The target is a PAN domain-containing protein from Alphaproteobacteria. The site of interest spans one face of a helix and the neighbouring loops and strands, where acidic side chains lie among alanines and larger nonpolar residues. The binder is a nanobody (VHH) of 123 residues.

Target sequence: MRRLFHGTWLAAGMAVFAVQAGAEEQHCRFYPKAGLIASAYDIVGAEACKAACVETEGCAAWSYTPHNFRPETGPGWCRLMAAVDEEVDDDRDYCGRL

Starting nanobody: QVQLVESGGALVQPGGSLRLSCAASGFTSRIIDMRWYRQAPGKEREWVAGIIRKSDSTSYEDSVKGRFTISRDDARNTVYLQMNSLKPEDTAVYYCAALATSVYPPGYLETYWGQGTQVTVSS

Residues are numbered sequentially along each chain, not by an antibody scheme. All structures and binding outcomes described here are computational estimates, and none has been measured.

In the starting model, the target's helix meets all three CDR loops of the nanobody. Binder Ile32 lies against target Ala51, Ala52 and Glu55, and that glutamate also touches binder Thr101 and forms a salt bridge with binder Lys54. Target Glu47 packs against binder Ile52 and hydrogen bonds with binder Ser57, while binder Leu109 covers target Ala40, Ala52 and Leu80.

In the loop before the helix, target Asp42 forms hydrogen bonds with binder Arg35 and Thr111. Binder Leu99 rests on target Ile43, and the binder's framework residue Trp47 meets target Val44 and Thr73. Each step is made from the best design so far, the incumbent, and compared with it.

The first step combines Tyr104Asp and Thr111Asp in CDR3, and is predicted to be deleterious. Binder Tyr104 has no steady target contact, whereas Thr111 hydrogen bonds to target Asp42. The variant cannot be placed reliably on the target, so its contacts are unknown. Aspartate at 111 would face another negative charge with no hydroxyl to donate, a plausible cause, although the changes are not separated here. The starting design remains the incumbent.

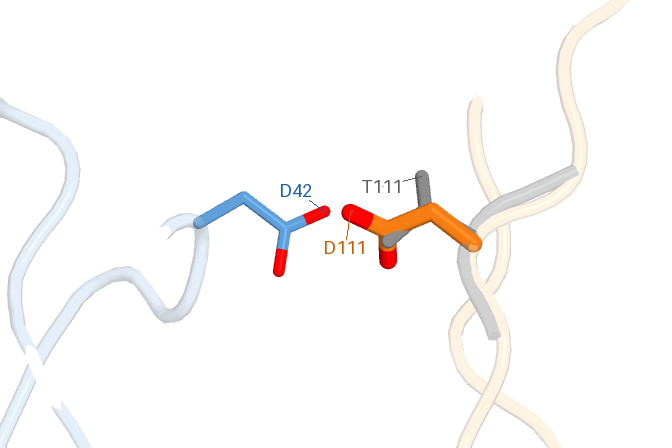
Thr111Asp near target Asp42, with the variant laid onto the incumbent's pose and the old side chain in gray, the new one in orange and the target residue in blue. In every panel, a dashed line is a polar contact in that particular model; the text goes by what most predictions agree on, which may be fewer bonds.

Next come Ile52Asn in CDR2 and Gly107Trp in CDR3, together predicted to be deleterious. In the incumbent, Ile52 lies against target Glu47, and Gly107 grazes target Ala38 and Thr56. No dependable binding arrangement emerges for the variant. Asparagine gives up nonpolar surface, and tryptophan adds bulk where the loop had no side chain, so either could be responsible. Both are dropped.

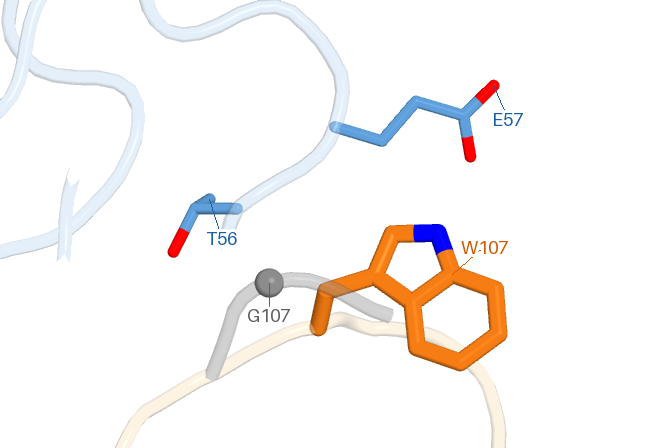
Gly107Trp, overlaid on the incumbent's pose, with target Thr56 and Glu57.

Pairing Arg35Ser in CDR1 with Thr111Ala in CDR3 is predicted to be deleterious. The original residues both hydrogen bond to target Asp42, the arginine to its backbone. Serine is probably too short to reach, and alanine has no hydroxyl, which may explain why the variant's position on the target becomes uncertain. The incumbent stands.

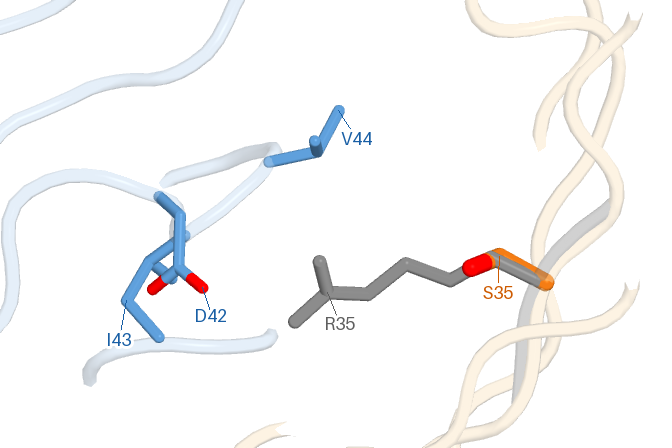
Arg35Ser, superimposed on the incumbent's pose, beside target Asp42, Ile43 and Val44.

For Ile52Phe alone, the predicted effect is deleterious. Isoleucine's packing against target Glu47 gives way to a complex too uncertain to interpret. Phenylalanine is also hydrophobic, so the likely problem is shape: a broad, rigid ring may not fit against the helix where a branched aliphatic chain does. Isoleucine stays.

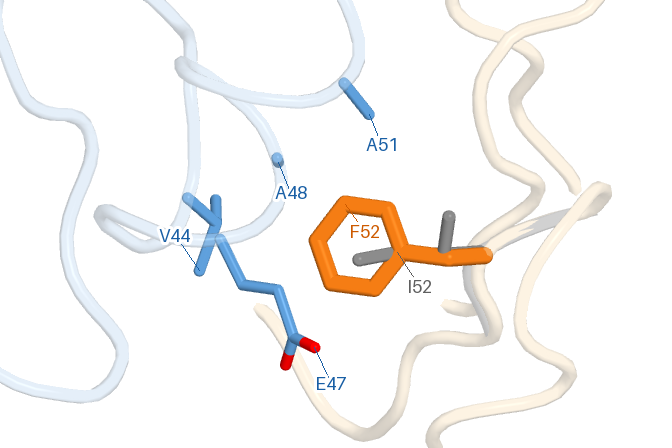
Ile52Phe, laid onto the incumbent's pose, with target Val44, Glu47, Ala48 and Ala51.

Thr111Val, also made alone, is predicted to be deleterious. Valine is nearly the size and shape of threonine, but it has a methyl in place of the hydroxyl, so its side chain cannot hydrogen bond to target Asp42. Even this small difference leaves the nanobody without a well-defined placement, suggesting that the hydroxyl itself matters. Threonine is retained.

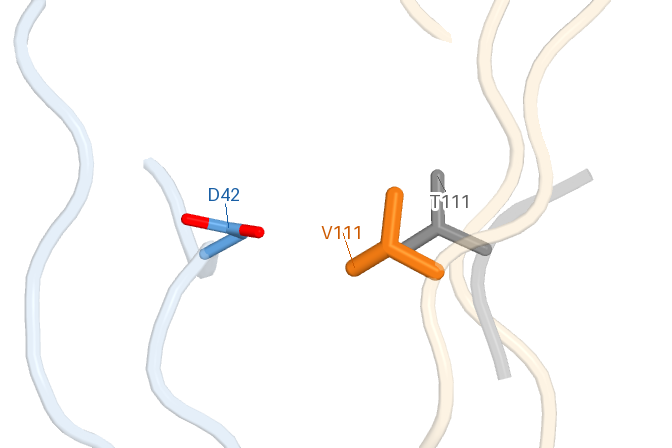
Thr111Val beside target Asp42.

The following step makes Asp33Val in CDR1 and Thr101Asn in CDR3, with a deleterious predicted result. Binder Asp33 only brushes target Ala48, while Thr101 rests against target Glu55. The more polar asparagine may pack less well there, but the variant yields no trustworthy contacts, and the change at 33 could equally be at fault. Neither is kept.

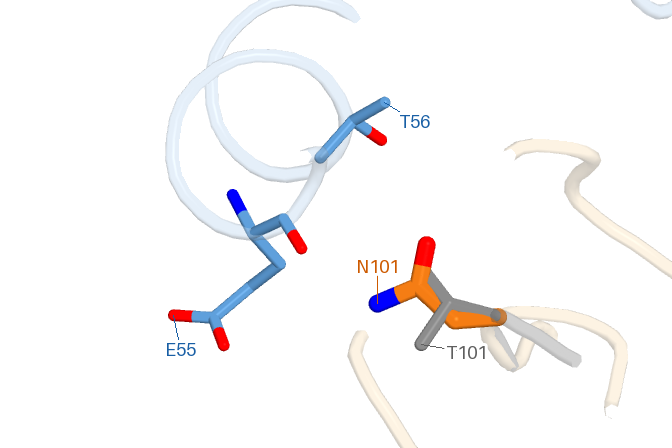
Thr101Asn, overlaid on the incumbent's pose, near target Glu55 and Thr56.

Arg35Gly together with Gly107Leu is predicted to be deleterious. Glycine at 35 removes the side chain that reaches the backbone of target Asp42, and leucine at 107 may crowd a spot close to target Ala38 and Thr56. The model settles on no clear complex. Both positions have been changed only alongside others, so their separate importance is unresolved. The starting design is still the incumbent.

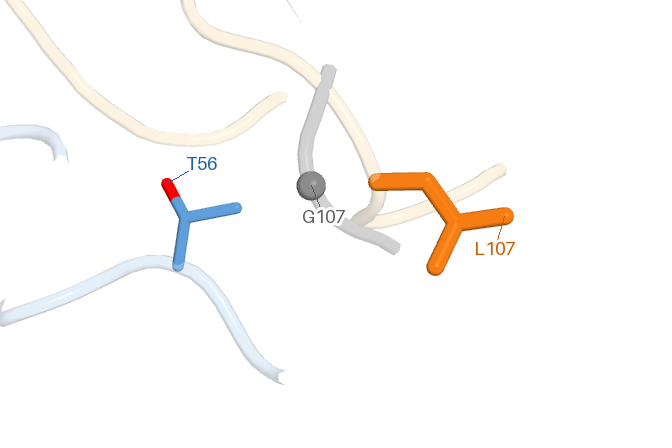
Gly107Leu, superimposed on the incumbent's pose, next to target Thr56.

Tyr108Arg, in CDR3, is predicted to be beneficial. Neither the tyrosine nor the arginine holds a steady contact with the target, so local contacts do not explain the result. Elsewhere, however, binder Arg53 in CDR2 gains a salt bridge with target Glu55. The change may shift how the loops sit, and extra positive charge may suit this acidic site. This variant becomes the incumbent.

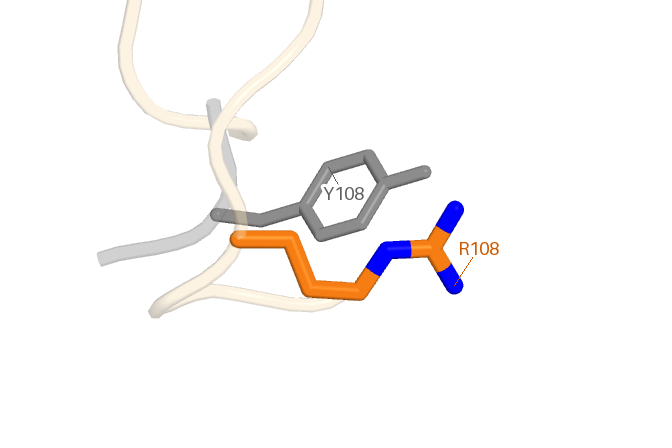
Tyr108Arg, with no target residue close enough to be drawn.

On that background, Arg53Val with Thr111Asp is predicted to be strongly deleterious. Valine cannot keep the new salt bridge to target Glu55, and aspartate replaces the hydrogen-bond partner of target Asp42. The variant has no reliable placement. Both changes make the binder more negative against an acidic surface, which may contribute, and both are discarded.

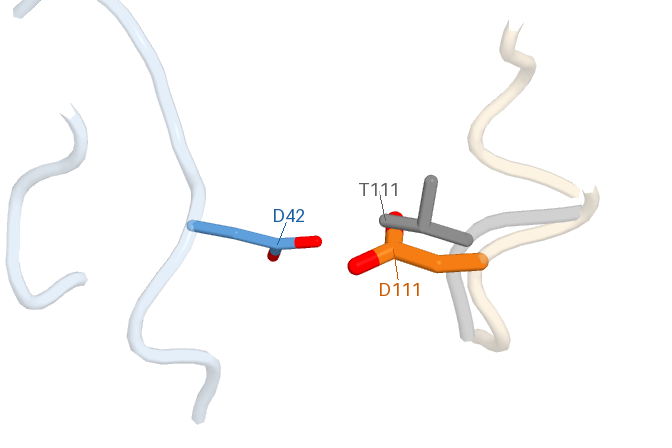
Thr111Asp from the variant with Arg53Val, laid onto the incumbent's pose, beside target Asp42.

When Ser29Phe in CDR1 accompanies Thr111Asp, the prediction is strongly deleterious. Binder Ser29 makes only glancing contact with target Glu55, and neither new side chain can be located with confidence on the target. Losing the hydrogen bond to target Asp42 could account for the result, though the bulky phenylalanine may add a cost. The incumbent is unchanged.

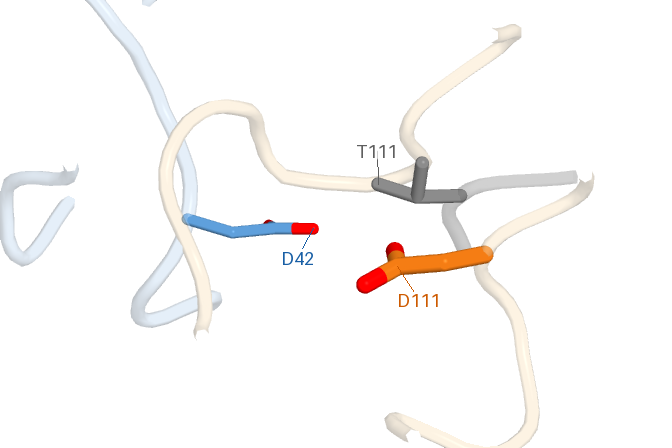
Thr111Asp from the variant with Ser29Phe, overlaid on the incumbent's pose, near target Asp42.

Ser55His, a single change in CDR2, is predicted to be strongly deleterious. The binder's serine just reaches target Glu47, yet with histidine the modelled complex becomes unreliable. So light a contact does not explain so large an effect. Perhaps the ring crowds the helix or disturbs the loop that carries binder Arg53 and Lys54. The change is dropped.

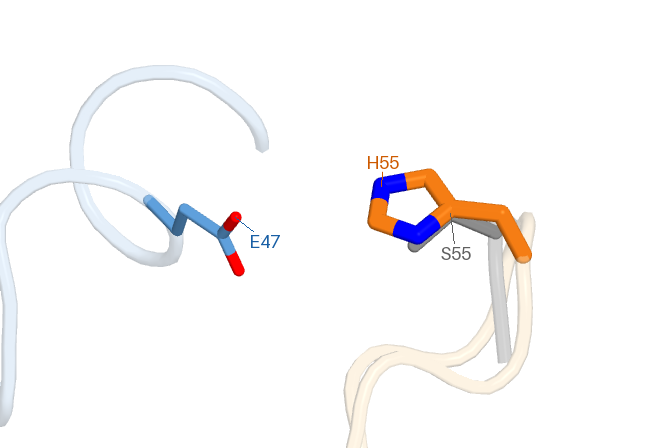
Ser55His beside target Glu47.

The CDR3 pair Pro106Phe and Thr111Asp is predicted to be strongly deleterious. Binder Pro106 has no persistent target contact at this stage, though its ring may constrain the loop. With no credible arrangement to inspect, that possibility cannot be separated from the effect of placing an acid opposite target Asp42. Neither change goes forward.

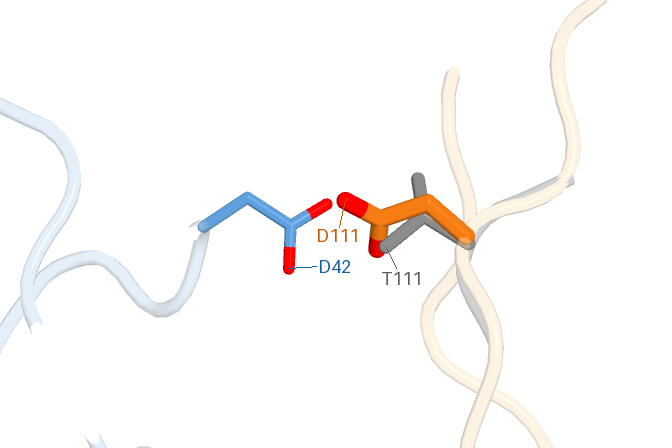
Thr111Asp from the variant with Pro106Phe, superimposed on the incumbent's pose, with target Asp42.

Combining Arg53Thr with Thr111Asp has a strongly deleterious predicted effect. Threonine at 53 is polar but uncharged, so it cannot replace the salt bridge to target Glu55, and the hydroxyl facing target Asp42 is gone again. How this variant would sit is unclear. Because Arg53 has been changed only together with Thr111Asp, its own contribution is unknown. The incumbent holds.

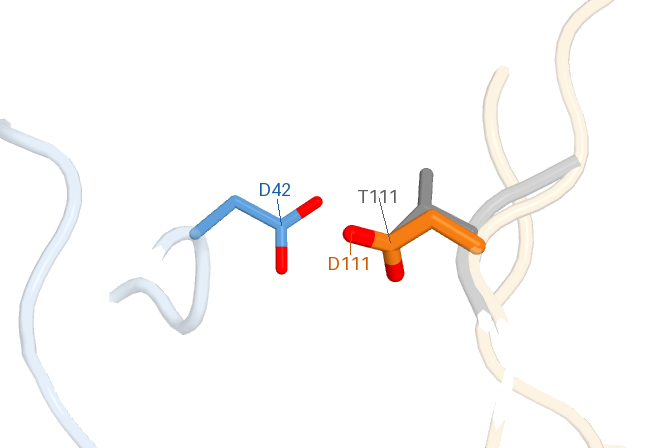
Thr111Asp from the variant with Arg53Thr, laid onto the incumbent's pose, next to target Asp42.

Ser55Thr in CDR2 and Thr101Val in CDR3 are together predicted to be beneficial. Binder Thr55 keeps serine's light touch on target Glu47 and, unlike histidine, remains small and bears a hydroxyl. In the incumbent, Thr101 now only skims target Glu55 and Thr56, whereas Val101 packs against Glu55. A nonpolar side chain may suit the methylene groups of that glutamate, consistent with the poorer result for the pair containing Thr101Asn. Neither change is tested alone, so the credit belongs to the pair, and both join Tyr108Arg in the incumbent.

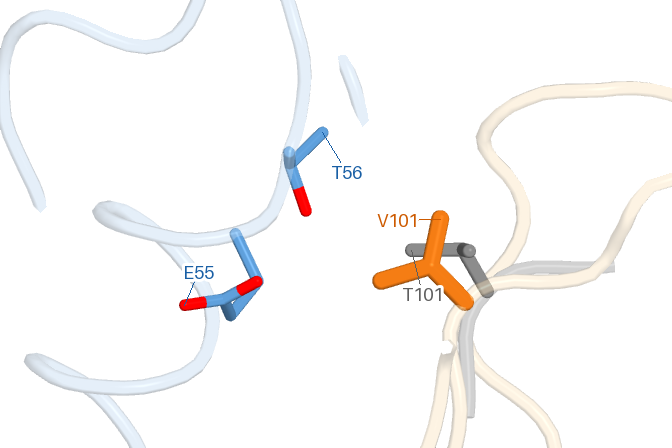
Thr101Val with target Glu55 and Thr56.

Leu99Thr, in CDR3, is predicted to be strongly deleterious. Threonine still contacts target Ile43 as leucine does, but binder Leu109 loses the packing against target Ala38 that it has in the incumbent. The shorter, more polar residue probably covers Ile43 less well and may let CDR3 shift. A contact can therefore survive while the design as a whole suffers. Leucine stays.

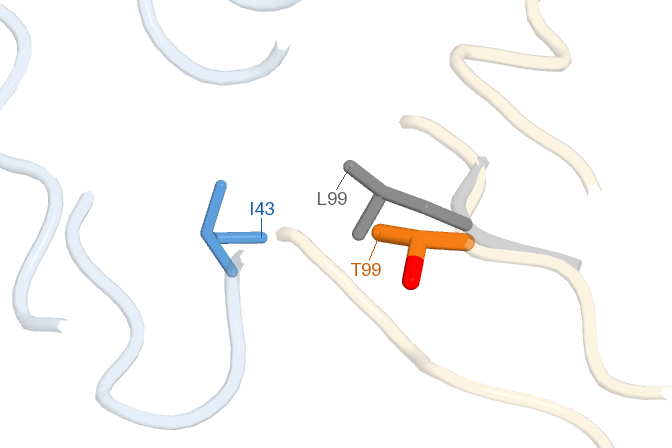
Leu99Thr beside target Ile43.

At the neighbouring position, Ala100Thr is predicted to be beneficial. Neither alanine nor threonine touches the target consistently, so the contacts offer no explanation. One possibility is that a beta-branched residue steadies CDR3 between Leu99 and Val101, which both meet the target. The change is carried forward.

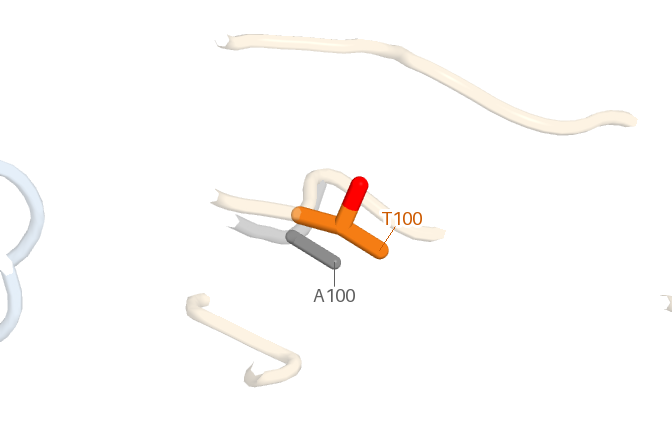
Ala100Thr, with no target residue near enough to be shown.

The best design overall carries Ser55Thr, Ala100Thr, Thr101Val and Tyr108Arg. It is predicted to bind far better than the starting nanobody, and its interface is modelled with confidence.

Final nanobody: QVQLVESGGALVQPGGSLRLSCAASGFTSRIIDMRWYRQAPGKEREWVAGIIRKTDSTSYEDSVKGRFTISRDDARNTVYLQMNSLKPEDTAVYYCAALTVSVYPPGRLETYWGQGTQVTVSS

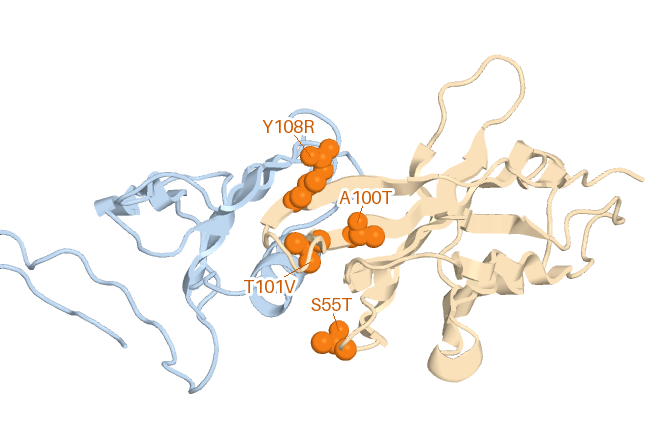
The whole final complex, with the target in pale blue, the binder in pale orange and the side chains that differ from the start as orange spheres.

The predictions favor a binder that meets this target's acidic residues with hydrogen-bond donors and positive charge. At target Asp42, that means the long side chain of binder Arg35 reaching the backbone and, with the most direct support, the hydroxyl of Thr111. Target Glu55 forms salt bridges with binder Arg53 and Lys54, and its backbone hydrogen bonds with binder Arg30. Target Glu47 pairs with binder Ser57.

Around these polar contacts, the favored packing is mostly aliphatic. Binder Ile32 and Ile52 lie on the helix, Leu99 on target Ile43, Val101 on target Glu55 and Thr56, and Leu109 on target Ala38 and Ala40. Binder Trp47 and Glu61 extend the interface to target Thr73, and binder Pro106 reaches target Glu57. Among these packing residues, single changes support Ile52 and Leu99, while the rest rely on paired changes or the modelled structure. Away from direct contact, the predictions prefer threonine at binder position 100 and arginine at 108.

In the binder, the predictions argue against removing the hydroxyl at 111 or putting an acid there, against a bulky ring at 52 or 55, and against a short polar residue at 99. They also suggest keeping Arg35, Arg53 and Gly107, though more tentatively, since those residues are never changed alone.